A lone strand tyrosine stands out among the helices and loops of this site on a lipoprotein from an unclassified Pedobacter. The binder is a 70-residue miniprotein. All structures and outcomes here are computed, not measured, with each effect judged by comparing predicted interfaces.

Target sequence: MKRTIYLWLVCTLAFACVKSEDGMSQEKLEAIRATKTGGETKRLMMKNEYIDVDLEKLNKEINDHSKTKYQKPELAKARAVLYRFYNHVRLEGDQYVCSLKSADEINISDKFFKYLMDGQKKGNEEIKKMKAKDPNMELPQITPEYLQALLQ

Starting binder, the first running best: MDENLSPEEQEEQASENLSVIPQDAKSGIKGKSKEEALRRLYRKKRVAKELGSPFLFAIEWYIREYEEAE

In silico complex, binder last:
Amino acid sequence: MKRTIYLWLVCTLAFACVKSEDGMSQEKLEAIRATKTGGETKRLMMKNEYIDVDLEKLNKEINDHSKTKYQKPELAKARAVLYRFYNHVRLEGDQYVCSLKSADEINISDKFFKYLMDGQKKGNEEIKKMKAKDPNMELPQITPEYLQALLQ
Amino acid sequence: MDENLSPEEQEEQASENLSVIPQDAKSGIKGKSKEEALRRLYRKKRVAKELGSPFLFAIEWYIREYEEAE
Repeated sequence: MKRTIYLWLVCTLAFACVKSEDGMSQEKLEAIRATKTGGETKRLMMKNEYIDVDLEKLNKEINDHSKTKYQKPELAKARAVLYRFYNHVRLEGDQYVCSLKSADEINISDKFFKYLMDGQKKGNEEIKKMKAKDPNMELPQITPEYLQALLQ
Repeated sequence: MDENLSPEEQEEQASENLSVIPQDAKSGIKGKSKEEALRRLYRKKRVAKELGSPFLFAIEWYIREYEEAE
């Protein structure tokens, strides 16, 4: 099955990581090859490339139910942006706080960074309203498991 | 269906899809009927799952609130 081949590729990547500095380009090529078939989000994270998400393309991909996630490159870009951004977000009391000061810190477009910061602010306002109605509501932590799931 | 939208409507829907990030879970449902609000909330839920939004819980909270309302 495809999962057996995937596990083999992951194991190959692990062995490549033990190579010396002189083998760095081979390790990069192996990592890129290992992520090309189903890991575009992972590839973007490993290369830390500048990301700008095309909202029109993203909307078309979201509405295209005939394609798998592996055929949705704009969705992969959006997930990579979420990975970069939420690595810098923590829950302080009942409020999500982002430590980033600019889009440049995570190499994304200013437009998308502003969207995420504005959305977080609005979300924190909604949380106050939800807590007023449901004081015992628990808020999810931004966990390493959540972040790792974005790479899948 | 969505492919029949005008360019302006497509841009609004794309913006609305990104606004389903849980920080703005109630956007676009105020003043709607229960059925229309729930339809929009379930769309937001699907989009949030595909994006991997950490705030899916807020959309689910509003879904429960609307389903239990009279």

Mutations are always in the binder, and the residues they contact are the target's.

## Mutant 1

Problem: Binder Ile21 rests on Tyr115 and Leu116, Pro54 on Tyr86, Ile142 and Tyr146, and Phe57 on Ile127, Leu139 and Pro140. What follows from Ile21 to Gly, Pro54 to Ala and Phe57 to Leu?

Solution: Predicted binding is greatly reduced, and no reliable pose emerges. Shrinking three nonpolar contacts together probably removes too much packing.

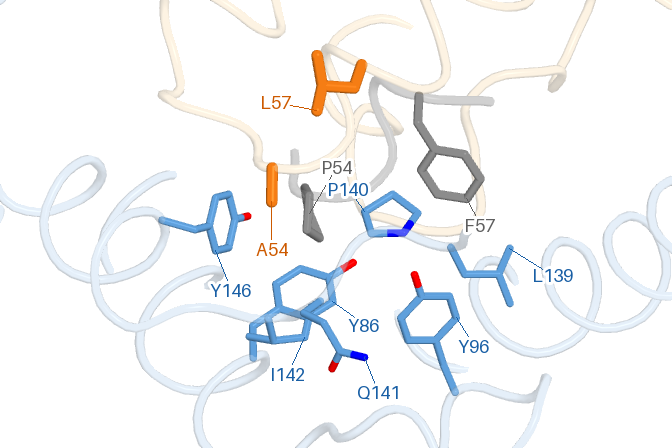
Phe57 to Leu and Pro54 to Ala near target Tyr86, Leu139 and Tyr146, with old side chains gray, new ones orange and target residues blue. These views use one predicted model apiece and draw its polar contacts as dashes; the discussion ignores those that don't recur across predictions.

## Mutant 2

Problem: Binder Leu18 touches Leu55 and hydrogen-bonds through backbone to Tyr115. How does Leu18 to Asp fare with Phe57 to Met, beside Ile127?

Solution: The pair is predicted to destabilize the complex severely, leaving its arrangement uncertain. Aspartate may suit the leucine neighbor poorly, and methionine lacks a flat ring.

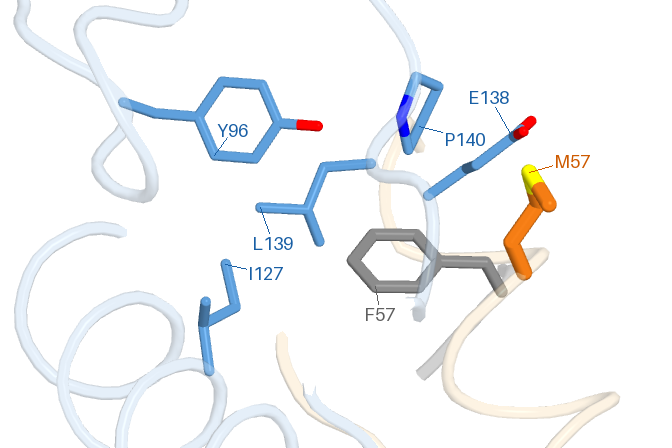
Phe57 to Met near target Ile127, Leu139 and Pro140.

## Mutant 3

Problem: Binder Gln13 has no lasting contact, while Phe55 lies against Tyr86 and Tyr96. What about Gln13 to Glu with Phe55 to Tyr?

Solution: Predicted binding is improved, making this the running best. Tyr55 keeps only Tyr96, and Glu13 stays free. Binder Lys26 gains a salt bridge to Glu126 and binder Leu51 reaches Ile62, while binder Asp24 leaves Lys122. The benefit may come from this resettling.

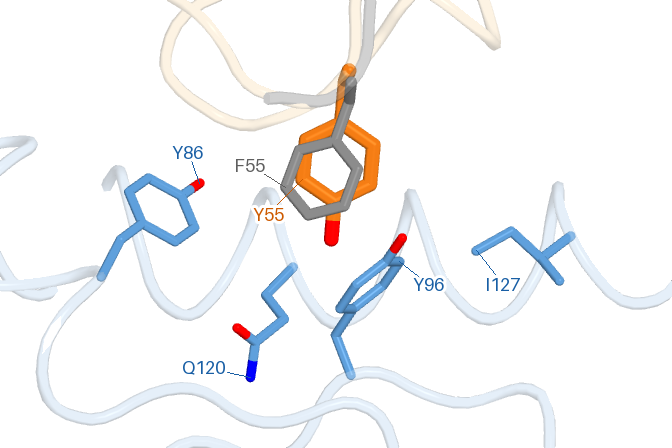
Phe55 to Tyr near target Tyr86 and Tyr96.

## Mutant 4

Problem: Binder Gln23 and Asp24 now lack steady partners, and Glu65 pairs with Lys133. What do Gln23 to Pro, Asp24 to Ser and Glu65 to Gln do?

Solution: Predicted binding is essentially unchanged, so none is kept. Pro23 meets Gly119 and Gly123, and binder Phe57 reaches Tyr96, perhaps offsetting lost salt bridges to Lys133 and Glu126.

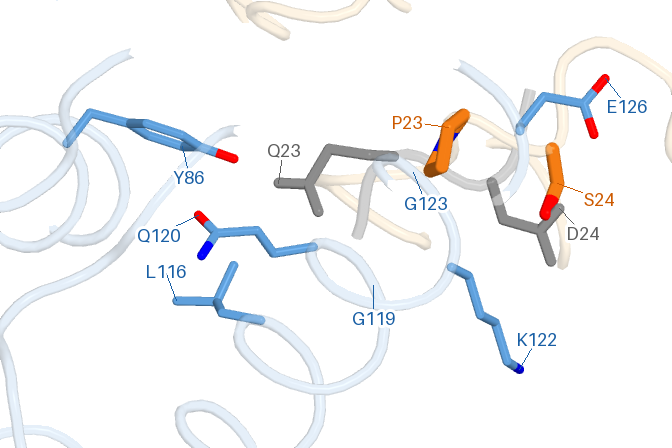
Gln23 to Pro and Asp24 to Ser near target Gly119, Lys122 and Gly123.

## Mutant 5

Problem: Binder Leu51 contacts Leu58 and Ile62, and Phe57 still meets Ile127, Leu139 and Pro140. What comes of Leu51 to Glu with Phe57 to Tyr?

Solution: They are predicted to impair binding heavily, with no trustworthy pose. Both put polar groups against greasy surfaces, a likely cost.

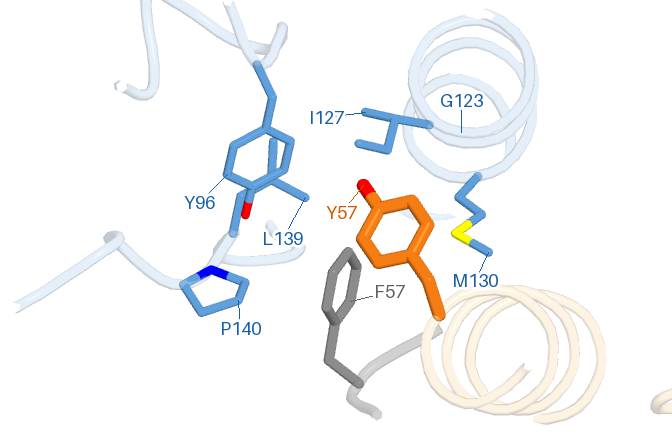
Phe57 to Tyr, overlaid on the earlier pose, near target Ile127, Leu139 and Pro140.

## Mutant 6

Problem: What happens with Gln23 to Tyr, at a position without a steady partner, plus Phe57 to Leu in the Ile127 patch?

Solution: Predicted binding falls sharply and the pose is unresolved. Leu57 recurs from mutant 1, suggesting it fills the patch poorly, though Tyr23 could contribute.

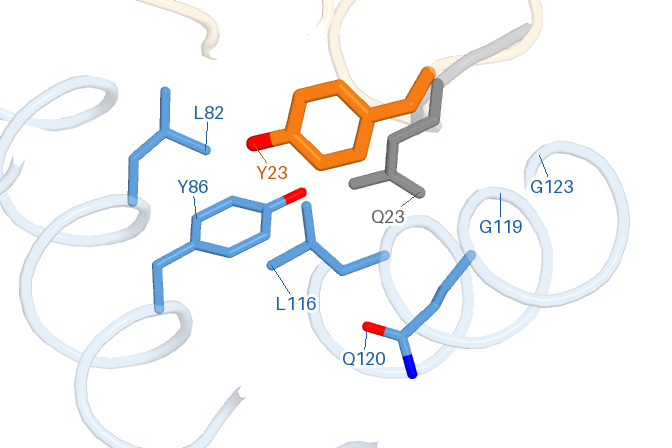
Gln23 to Tyr, overlaid on the earlier pose, near target Gly119, Gln120 and Gly123.

## Mutant 7

Problem: Binder Asp24 is free, Ser53 grazes Leu82 and Tyr146, and Tyr62 covers Met130 while hydrogen-bonding to Glu126. How do Asp24 to Ser, Ser53 to Gly and Tyr62 to Arg fare?

Solution: The trio is predicted to destabilize the complex greatly, and no dependable pose remains. Ser24 was tolerated in mutant 4, so a looser loop or a charge beside Met130 is more suspect.

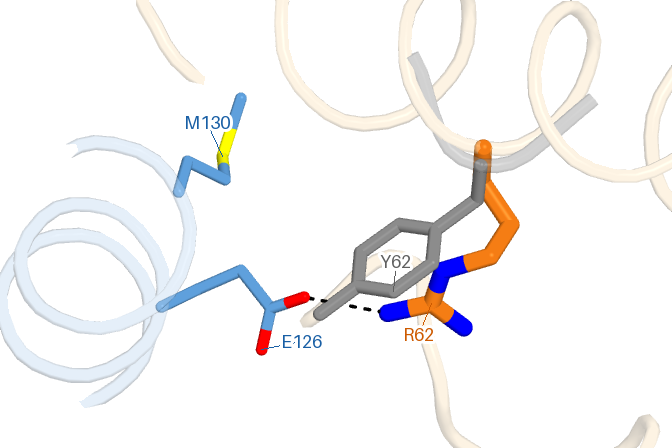
Tyr62 to Arg near target Glu126 and Met130.

## Mutant 8

Problem: Binder Leu18 contacts Leu55, Leu58 and Tyr115, Ile21 now lacks a steady partner, and Lys26 pairs with Glu126. What about Leu18 to Pro, Ile21 to Tyr and Lys26 to Val?

Solution: Predicted binding holds about level, and the running best stays. Pro18 meets Leu58, Asn59 and Ile62, while Tyr21 covers Tyr115, Leu116 and Gly119. This packing may compensate for Val26 losing the salt bridge.

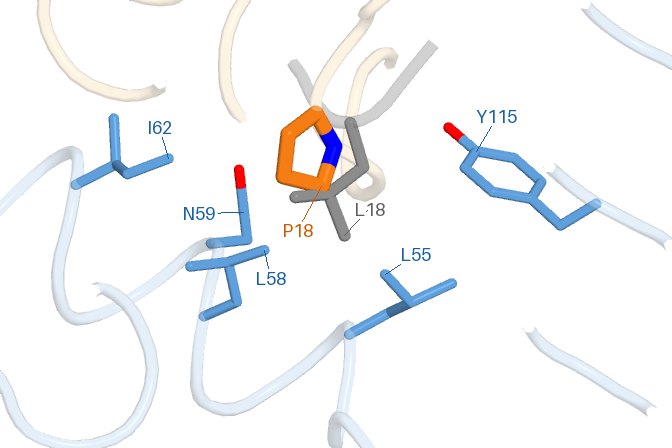
Leu18 to Pro near target Leu55, Leu58 and Ile62.

## Mutant 9

Problem: Binder Phe57 lies against Ile127, Leu139 and Pro140, and Tyr62 against Met130 and Glu126. What follows from Phe57 to Asn with Tyr62 to Val?

Solution: Predicted binding is much reduced, with no credible pose. Losing both rings probably strips nonpolar cover from this face.

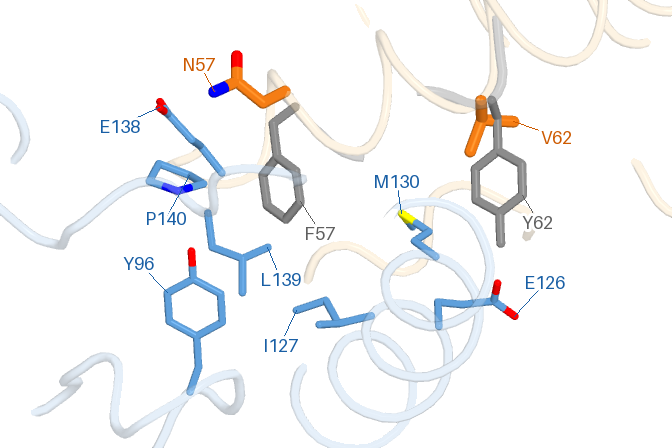
Phe57 to Asn and Tyr62 to Val near target Ile127, Met130 and Leu139.

## Mutant 10

Problem: Binder Ile21 has no steady contact, and Trp61 spans Met130, Lys133 and Met137. What do Ile21 to Tyr and Trp61 to Tyr do?

Solution: They are predicted to stabilize the complex and enter the running best. Tyr21 lies on Tyr115 and Gly119, and Tyr61 on Met130, Asp134 and Met137. Binder Gln23 gains hydrogen bonds to the backbone of Gly119 and Gly123. Tyr21 plausibly adds packing, but neither mutation is tested alone.

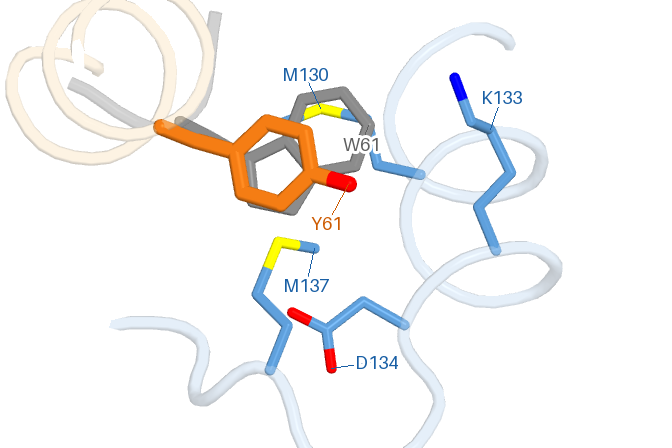
Trp61 to Tyr near target Met130, Asp134 and Met137.

## Mutant 11

Problem: Binder Gln23 bonds to those two glycines and touches Lys122, while Glu68 is free. How does Gln23 to His fare with Glu68 to Asn?

Solution: Predicted binding barely moves, and neither is retained. His23 keeps the Gly123 bond and leans on Gly119, Lys122 and Glu126, apparently a fair substitute. Asn68 finds no partner.

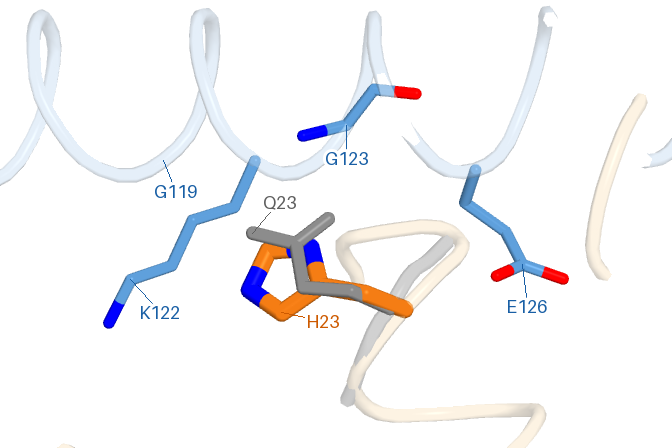
Gln23 to His near target Gly119, Lys122 and Gly123.

## Mutant 12

Problem: Binder Pro22 touches Gly123 and Glu126, and Tyr61 covers Met130, Asp134 and Met137. What comes of Pro22 to Ser with Tyr61 to Asn?

Solution: The pair is predicted to impair binding strongly. Ser22 forms a backbone hydrogen bond with Gly119, but Asn61 retains only Met130, and binder Glu11 loses its salt bridge to Lys111. Reduced methionine cover and a more flexible helix start could both matter.

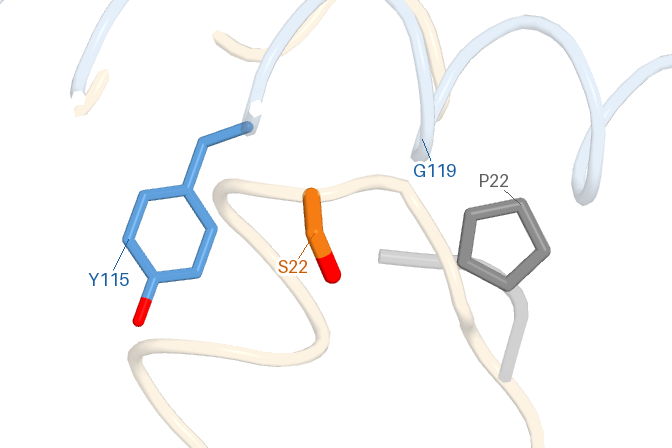
Pro22 to Ser, with the old binder overlaid on the new pose, near target Tyr115 and Gly119.

## Mutant 13

Problem: Binder Ala14 and Leu18 both touch Leu55 and Asn59, and Lys49 skims Arg79. What about Ala14 to Tyr, Leu18 to Ser and Lys49 to Pro?

Solution: Predicted binding drops steeply, without a convincing pose. Tyrosine may crowd the interface, serine gives up nonpolar surface, and proline can disrupt a helix.

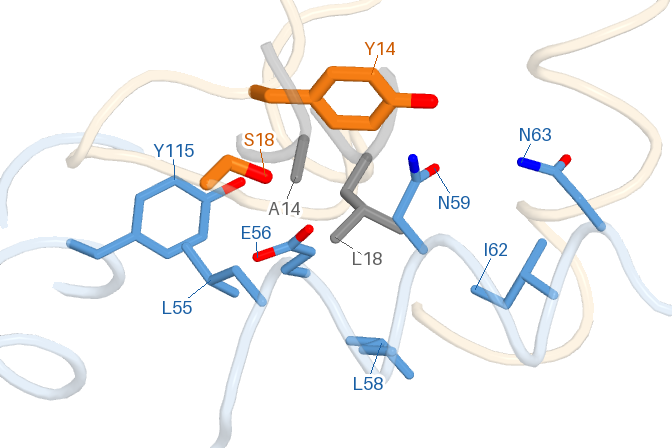
Leu18 to Ser and Ala14 to Tyr, overlaid on the earlier pose, near target Leu55, Leu58 and Asn59.

## Mutant 14

Problem: Binder Lys49 skims Arg79, and Leu51 contacts Leu58 and Ile62. What do Lys49 to Tyr and Leu51 to Ile do?

Solution: Predicted binding is about the same, so both are set aside. Tyr49 stays peripheral, and Ile51 brushes several residues, including Ile62, Leu75 and Leu82. Staying nonpolar may suffice here.

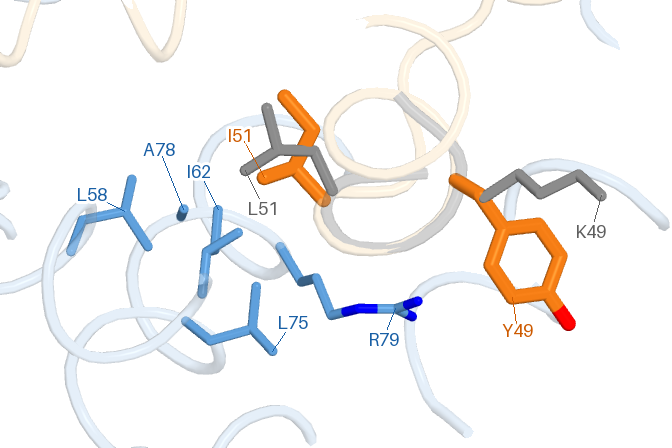
Leu51 to Ile and Lys49 to Tyr near target Leu58, Ile62 and Arg79.

## Mutant 15

Problem: Binder Ser15 grazes Leu55 and Tyr115, Tyr61 and Tyr62 share Met130, and Tyr62 bonds to Glu126. How do Ser15 to Lys, Tyr61 to Phe and Tyr62 to Leu fare?

Solution: Together they are predicted to improve binding and are carried forward. Lys15 settles against Leu55, Phe61 keeps Met130, Asp134 and Met137, and Leu62 holds Met130 without the hydrogen bond. Nonpolar cover seems to matter more here than hydroxyl groups.

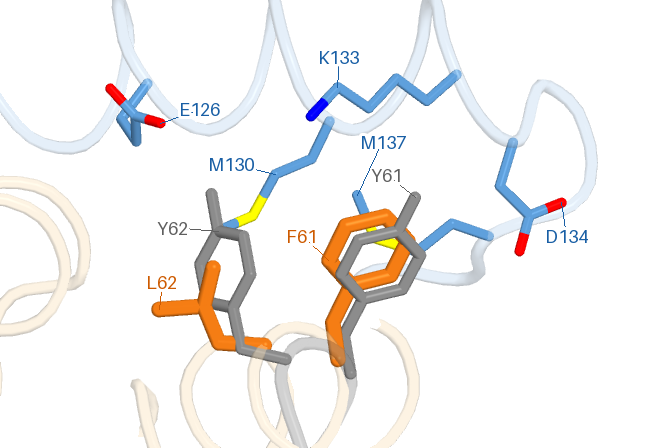
Tyr61 to Phe and Tyr62 to Leu near target Glu126, Met130 and Met137.

## Mutant 16

Problem: Binder Ala14 touches Leu55, Glu56 and Asn59, while Lys26 pairs with Glu126 and Glu65 with Lys133. What follows from Ala14 to Pro, Lys26 to Met and Glu65 to Arg?

Solution: They are predicted to destabilize the complex substantially. Pro14 disengages, both salt bridges vanish, and binder Glu11 and Lys15 lose Lys111 and Leu55. Mutant 4 tolerated losing the same two bridges, so proline may be dislodging the first helix.

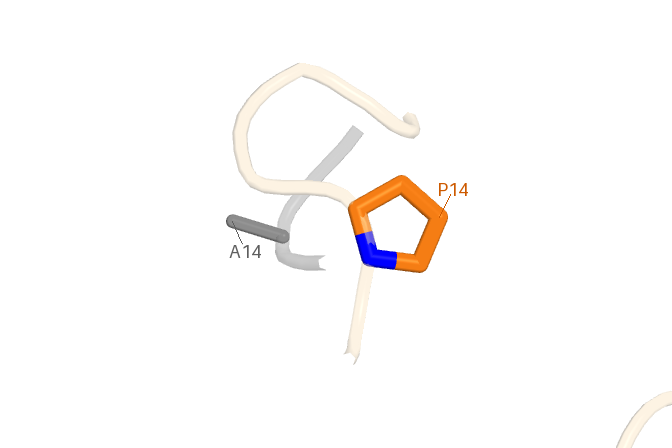
Ala14 to Pro, with the old binder overlaid on the new pose and no target residue close enough to draw.

## Mutant 17

Problem: Binder Gln23 bonds to the backbone of Gly119 and Gly123, and Ser53 grazes Leu82 and Tyr146. What about Gln23 to Asp with Ser53 to Asp?

Solution: Predicted binding is greatly reduced. Asp23 loses its contacts, probably because it cannot donate side-chain hydrogen bonds and may repel Glu126. Asp53 still only grazes its neighbors but brings them a charge.

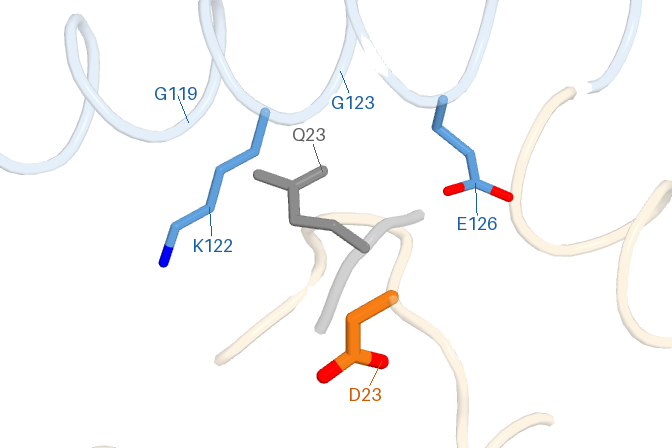
Gln23 to Asp near target Gly119, Gly123 and Glu126.

## Mutant 18

Problem: Binder Pro22 touches Glu126, and Phe57 meets Ile127, Met137, Leu139 and Pro140. What comes of Pro22 to Asp with Phe57 to Ile?

Solution: The pair is predicted to impair binding severely, leaving no settled pose. Aspartate may repel Glu126, and branched isoleucine may not fill the ring's space.

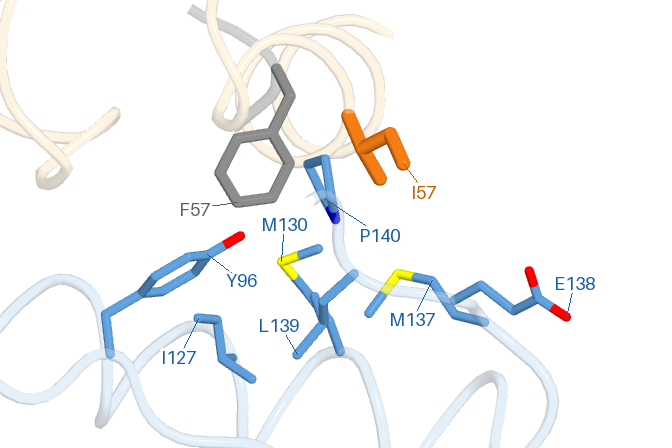
Phe57 to Ile near target Ile127, Met137 and Leu139.

## What the predictions favor

Mutant 15 is the overall best, with predicted binding far above the start. It carries Gln13 to Glu, Ser15 to Lys, Ile21 to Tyr, Phe55 to Tyr, Trp61 to Phe and Tyr62 to Leu.

Final binder: MDENLSPEEQEEEAKENLSVYPQDAKSGIKGKSKEEALRRLYRKKRVAKELGSPYLFAIEFLIREYEEAE

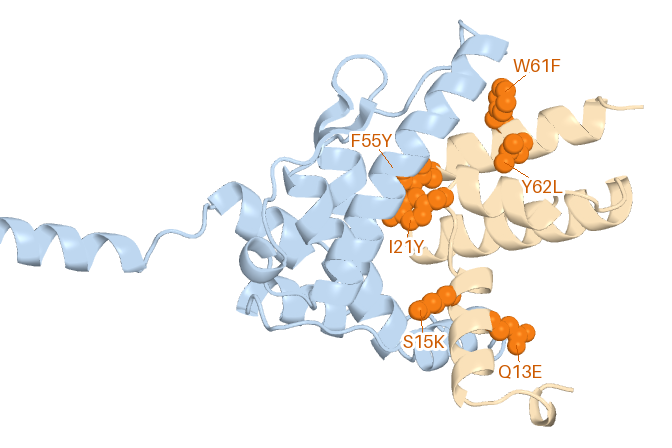
The final complex, with the target pale blue, the binder pale orange and side chains that differ from the start as orange spheres.

The predictions favor phenylalanine at binder position 57, against target Ile127, Met137, Leu139 and Pro140. Every replacement fared far worse, though always alongside other mutations. Around the target's methionines, they favor an aromatic ring at binder 61 and leucine or tyrosine at 62.

Target Leu55, Leu58 and Ile62 suit a small alanine at binder 14 and nonpolar side chains at 18 and 51. Binder Tyr21, Pro54 and Tyr55 cover the target's tyrosines, and glutamine or histidine at 23 can bond to the backbone exposed at its glycines.

The salt bridges from binder 26 and 65 appear negotiable. The predictions argue against acidic residues at binder 18, 22, 23, 51 or 53, proline at 14, and small polar replacements for the rings at 57 and 61, although each warning rests on combined mutations.